# Minibinder substitutions against a FmdE domain protein

The target is the formylmethanofuran dehydrogenase subunit E domain-containing protein from Sutterellaceae.

Target sequence: MAEKLPLPALAETVTVLDHGVPLALTLEACRLYHGEDSIGGLALGFRLLAWALPRLSAAPLERGEIAFATAFPGPGLTDAVEMVTRARSRGMLTVLNCAPAGAPEGVYGRMYFEVSARGQVLRVMLAQGAVSEAFVRTGRLVKAGSLELAVHVRWERLKRELAQAVIAADPEKLFVPVPETCAIERFP

Starting binder, the first reference: DPDYEYAARIQERLRARAGTPEGRRDARRLLREVERAFGRADRRRRSILRFIRRWLERFLRENA

Modelled complex:
């Protein structure tokens, strides 16, 4: 029986309301939805929401009042956002063509995010080095259709390593708030 | 990596038969198997199958 590769244990939850009913969502729930293909991005998206939502509201938010925008629409990250908020299926997930100059370059774009609710927007980017240069380089080769088996094998290892690193990280070291005064630059 | 061991076996077998009619028939059979598997595959398995399909298509072009 084919099973998803186990992720390290993570006790962290994200609580949202679904029409007043509290849901305590876990990374494992997201993994059951997503599968294993983009485990690193999935862990990033989950942990980003765990970090961001309490900063928008001390009390849990309704799923339906959360919007998400990003310059990094990776399949793992956007599945985590969908699992927690349903923003993609509600038409409230936006792909941005802009980011602050410091936002690191990732496989699917610049690693910059906006999480919003109740008229407030939290602007966040990943810290430099949160995703390795090797991961980004290898992932781009895979996306470009590399015919080298070694590239694909290395990519599978790097994806697992990223998920492990993200789960183990201090979220205050992963996520960098972007001040309102920071310029946001449109992509060419 | 167990997920790519199948791919490695395919590459080894076909490289040993490059330039032969047996290699071409084997590659065509394997390509059909990959295409049938797409409909049942989850997202990760489809990614692996896309790699194998692209490699087989190149093999067939180069060993015409």

All structures and binding effects here come from computation, not experiment.

## 1. Arg44 to Thr, Trp55 to Val

In the binder's third helix, Arg44 rests against target Asp37 and forms a salt bridge with Glu156, while Trp55 grazes target Leu147. Replacing both is predicted to diminish binding. The mutant has no reliable placement. Threonine cannot make the salt bridge, a plausible cost, though Val55 may contribute.

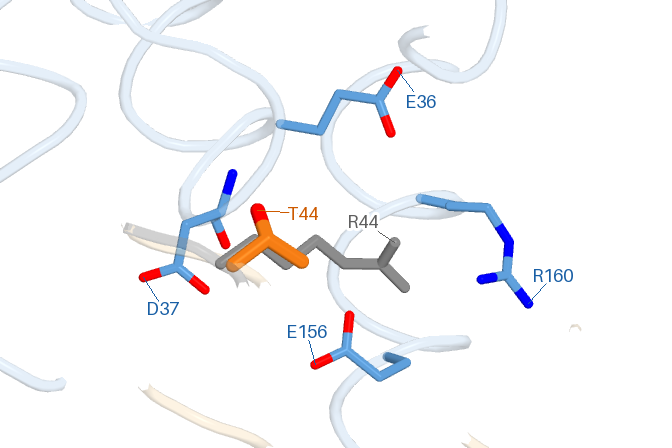
Arg44 to Thr near target Asp37 and Glu156, with the old side chain gray, the new one orange and target residues blue. Dashes in these pictures mark polar contacts in a single prediction; a bond that most other predictions lack is treated as absent in the text.

## 2. Pro2 to Lys, Tyr4 to Phe, Ser47 to Lys

Binder Pro2 has no steady contact, and Ser47 brushes target Asp37. Tyr4, in the first helix, lies against target Leu149, His152, Val153 and Glu156. This mutant is predicted to diminish binding. Its position is uncertain, and no single substitution can be blamed.

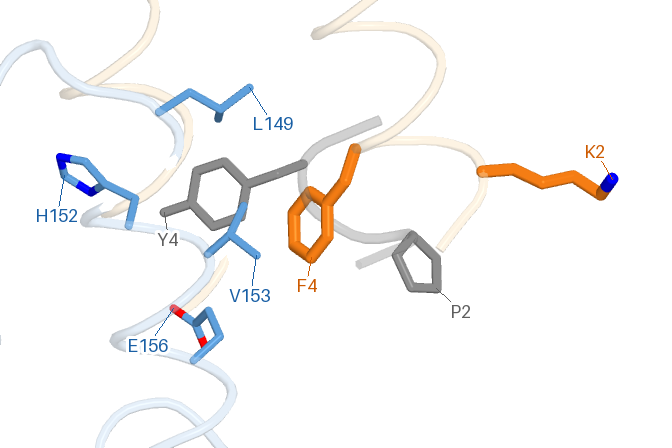
Tyr4 to Phe and Pro2 to Lys, with target Leu149, His152, Val153 and Glu156.

## 3. Val34 to Ile, Arg44 to Gln

Val34, in the binder's second helix, makes no lasting target contact, whereas Arg44 pairs with target Glu156. Together the substitutions are predicted to diminish binding. No clear binding mode emerges. Glutamine is polar but neutral, so the missing charge is again a suspect.

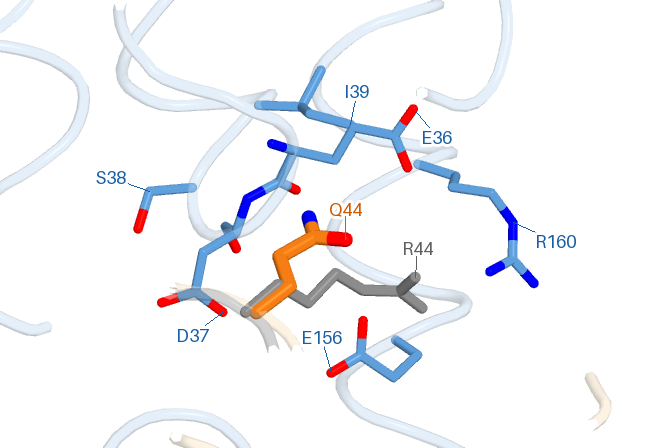
Arg44 to Gln near target Asp37 and Glu156.

## 4. Tyr4 to Phe, Arg44 to Gln

Both original binder residues touch target Glu156, on the helix that Tyr4 leans against. The prediction is diminished binding, with no dependable pose. Every mutant lacking Arg44 has lost ground, suggesting that these acidic surroundings favor a cation, though none changes it alone.

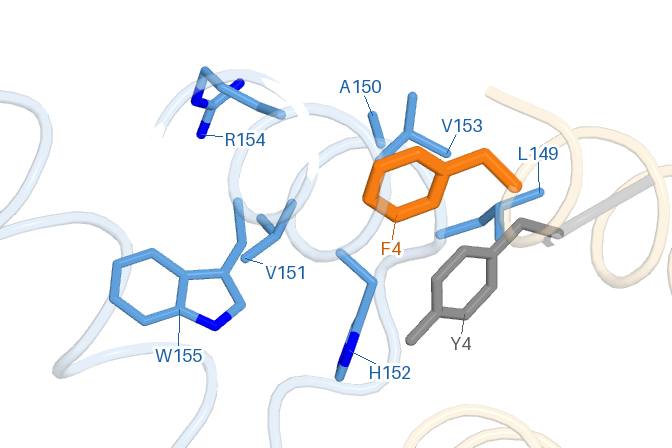
Tyr4 to Phe beside target Leu149, His152 and Val153.

## 5. Ala8 to Val, Ser47 to Pro

Binder Ala8 and Ser47 only skim target Leu149 and Asp37, respectively. The pair of substitutions is predicted to diminish binding. The model cannot place this mutant firmly. Proline may disrupt the third helix, or valine may crowd the first.

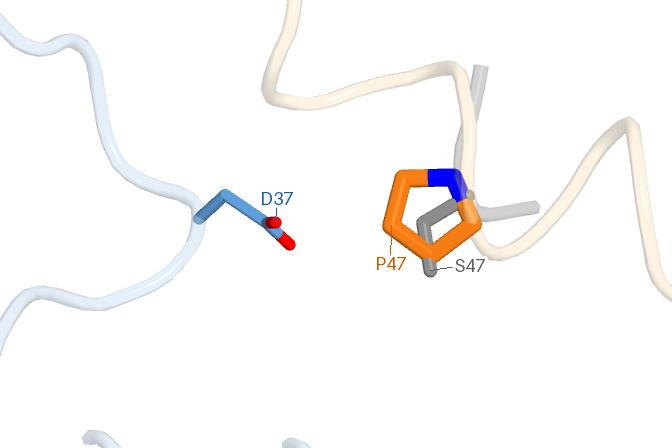
Ser47 to Pro near target Asp37.

## 6. Phe51 to Val

From the binder's third helix, Phe51 covers target Leu147, Glu148, Leu149 and His152. Valine here is predicted to diminish binding. The pose becomes unreliable, probably because, with its neighbors unchanged, the smaller side chain leaves this largely hydrophobic patch underfilled.

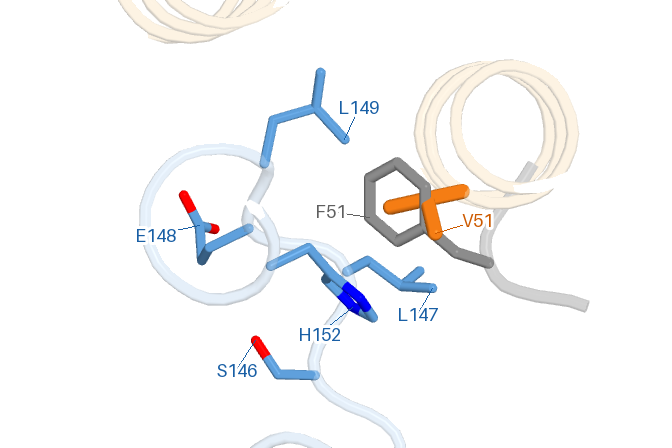
Phe51 to Val beside target Leu147, Glu148, Leu149 and His152.

## 7. Tyr4 to Phe, Leu30 to Val, Arg58 to Gln

Binder Tyr4 sits on the target helix and Arg58 on target Leu147, while Leu30 has no steady contact. Diminished binding is predicted for the combination. Its contacts cannot be trusted, so the cause stays open; a smaller residue at 30 might loosen the binder's own fold.

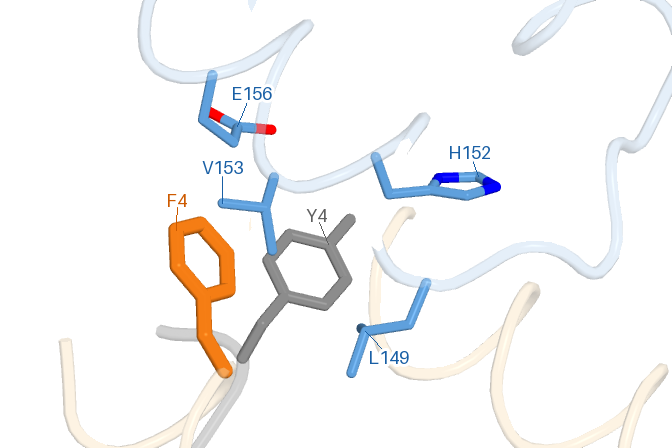
Tyr4 to Phe with target Leu149, His152, Val153 and Glu156.

## 8. Asp1 to Asn, Ser47 to Asp

Asp1, at the binder's tip, has no regular partner, and Ser47 lies just within reach of target Asp37. These substitutions are predicted to diminish binding. No convincing pose results, perhaps because the new aspartate repels Asp37.

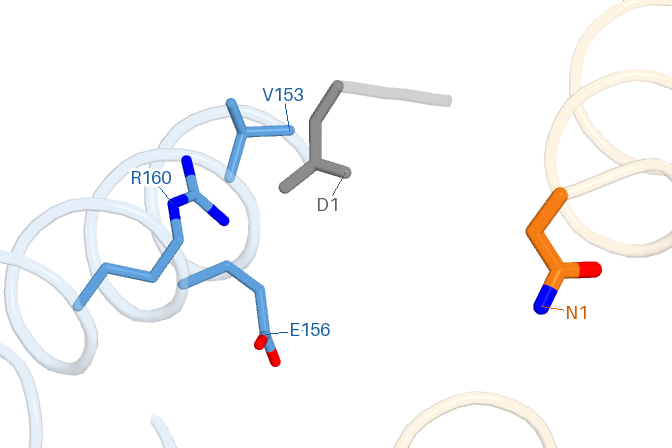
Asp1 to Asn with target Val153, Glu156 and Arg160.

## 9. Tyr4 to Ile, Arg43 to Lys, Phe51 to Glu

Binder Tyr4 and Phe51 share target Leu149 and His152. Arg43 touches target Asp37, hydrogen-bonds to His34 and pairs with Asp79. Changing all three is predicted to diminish binding. The mutant finds no secure position. Losing both rings and bringing a carboxylate against leucines could each be costly.

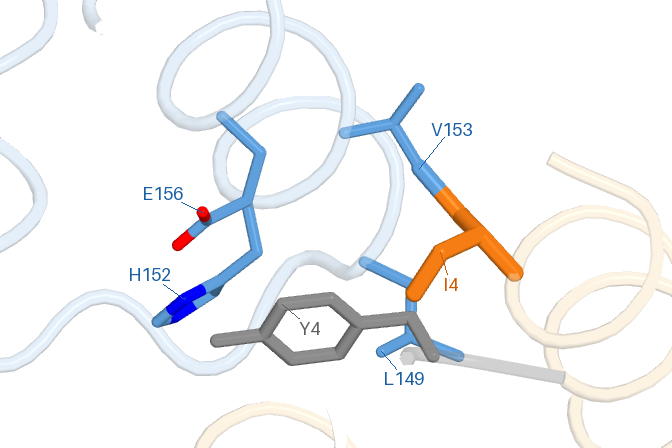
Tyr4 to Ile with target Leu149, His152, Val153 and Glu156.

## 10. Asp1 to Tyr, Gln11 to Leu

Binder Asp1 has no stable contact, and Gln11, in the first helix, lightly touches target Leu147 and Leu149. The mutant is predicted to diminish binding. Its placement is doubtful, and such sparse original contacts do not explain why.

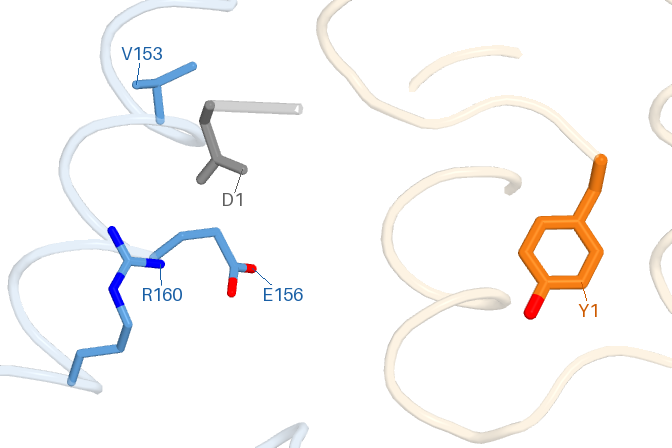
Asp1 to Tyr with target Val153, Glu156 and Arg160.

## 11. Val34 to Ile, Phe51 to Val, Ile52 to Leu

Of these binder residues, only Phe51 steadily touches the target, at Leu147, Glu148, Leu149 and His152. The combination is predicted to boost binding greatly and becomes the reference.

The binder shifts. Val51 keeps target Leu147 and Leu149, Leu52 reaches Leu149, and Ile34 makes no steady contact. In the first helix, Glu5 meets target Val153, Ala8 settles on Leu149, and Gln11 hydrogen-bonds to the Leu147 backbone. Binder Arg43 gives up target His34 and Asp79, and Arg44 no longer rests on Asp37. Since Val51 alone fared worse, it evidently needs one or both companions, which may let the helices close around Leu149.

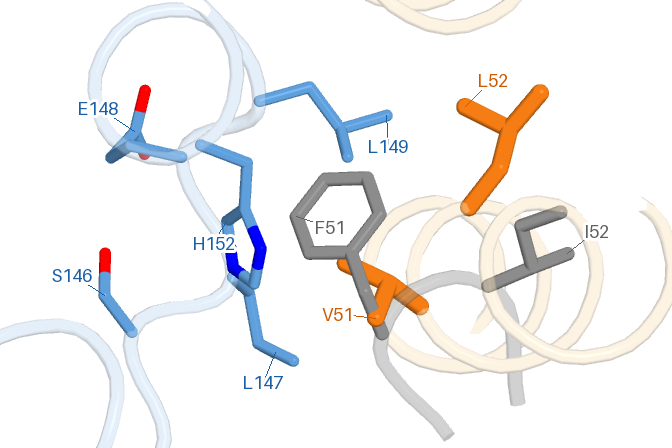
Phe51 to Val and Ile52 to Leu, with target Leu147, Glu148, Leu149 and His152.

## 12. Tyr4 to Met, Glu5 to Leu, Gln11 to His

In the reference, Tyr4 touches target Leu149, His152 and Glu156, Glu5 touches Val153, and Gln11 hydrogen-bonds to the backbone of Leu147 and Leu149. This mutant is predicted to diminish binding sharply. It has no trustworthy pose. Methionine lacks the flat ring, and histidine may not reproduce glutamine's bonding geometry.

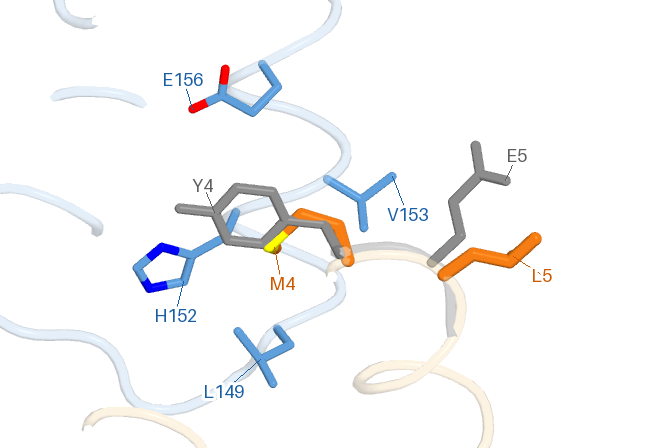
Tyr4 to Met and Glu5 to Leu, with target Leu149, His152, Val153 and Glu156.

## 13. Gln11 to Trp, Val51 to Leu, Arg58 to Glu

Binder Gln11 and Val51 both engage target Leu147 and Leu149, and Arg58 forms a salt bridge with Glu148. The substitutions are predicted to diminish binding severely. With no settled pose, the possible causes include lost backbone hydrogen bonds, crowding by larger side chains and repulsion from Glu148.

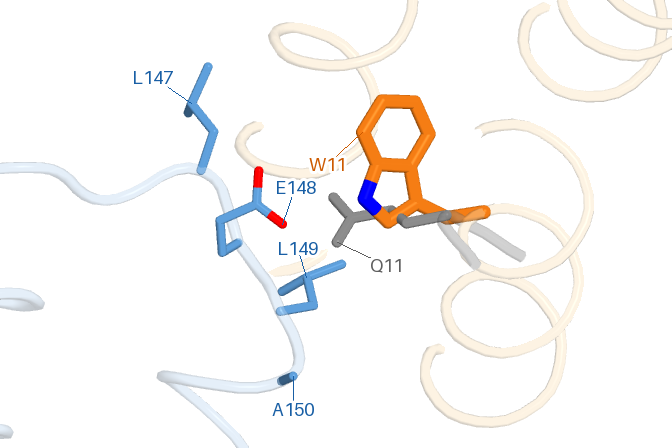
Gln11 to Trp beside target Leu147, Glu148 and Leu149.

## 14. Pro2 to Lys, Ser47 to Lys

Neither Pro2 nor Ser47 of the reference holds a steady target contact. The two lysines are predicted to boost binding, and both are carried forward. Lys47 just reaches target Asp37, while Lys2 has no fixed partner. Attraction to nearby acidic residues may help. The same pair lost ground in mutant 2, alongside Phe4 and before the binder shifted.

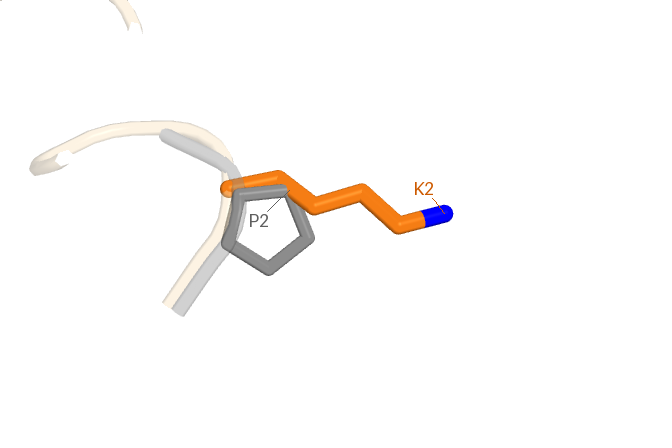
Pro2 to Lys, with no target residue close enough to be drawn.

## 15. Ile48 to Ala

Ile48, in the binder's third helix, has no consistent target contact. Trimming it is predicted to boost binding, making this mutant the reference.

Ala48 grazes target Leu149, and binder Ala7 now lies against it. Binder Asp1 meets target Glu156 despite their like charges. Leu52 leaves target Leu149, while Trp55 and Arg58 lose their polar links to Glu148. Removing bulk may let Leu149 nestle between the binder's helices.

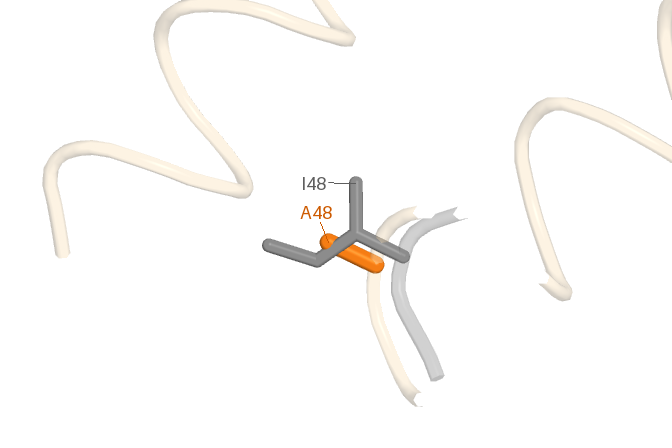
Ile48 to Ala, with no target residue close enough to be drawn.

## 16. Tyr4 to Phe, Leu49 to Met

Binder Tyr4 spans target Leu149, His152, Val153 and Glu156, while Leu49 has no steady contact. Predicted binding is essentially unchanged, and the reference stays. Phe4 keeps all of these partners, Met49 gains none, and binder Lys47 comes near the like-charged target Lys159. The ring therefore seems to matter more than its hydroxyl, at least in this background.

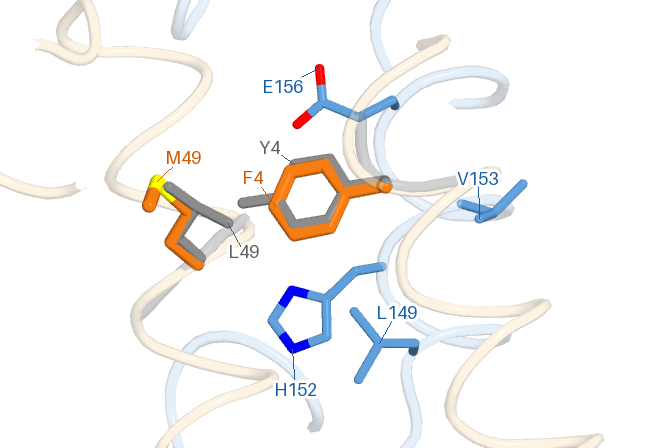
Tyr4 to Phe and Leu49 to Met, with target Leu149, His152, Val153 and Glu156.

## The resulting design

Mutant 15 is the best design, carrying Lys2, Ile34, Lys47, Ala48, Val51 and Leu52. Its interface is modelled with confidence, and its predicted binding is far stronger than the starting binder's.

Final sequence: DKDYEYAARIQERLRARAGTPEGRRDARRLLREIERAFGRADRRRRKALRVLRRWLERFLRENA

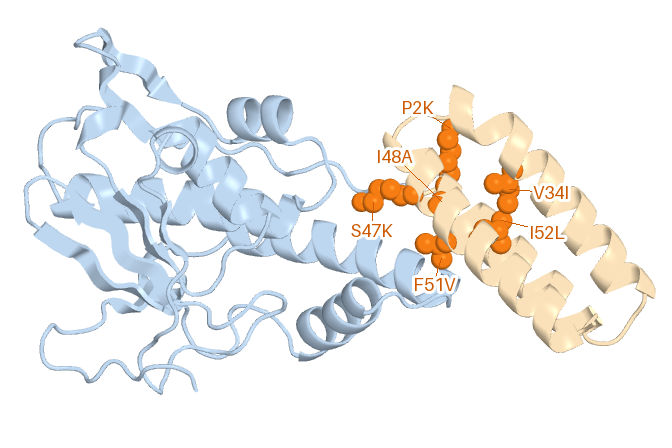
The final complex, with the target pale blue, the binder pale orange and side chains that differ from the start as orange spheres.

## What the predictions favor

The predictions favor close packing around target Leu149 and its neighbors Leu147, His152 and Val153. That means an aromatic ring at binder position 4, small residues at 7, 8 and 48, and Val51 in the company of Ile34 and Leu52. Binder Gln11 supplies hydrogen bonds to the target backbone, while Arg54 and Trp55 cover target Leu147.

Around that patch, the predictions favor positive side chains facing the target's acidic groups. In the final model, binder Arg43, Arg44 and Lys47 pair with target Asp37, Arg44 also with Glu156, and Arg15 with Glu148.

They disfavor neutralizing binder Arg44, replacing Gln11, removing the ring at 4, putting proline at 47 or acids at 47, 51 or 58, and shrinking Phe51 alone. Most of these warnings come from combined substitutions, so each is provisional.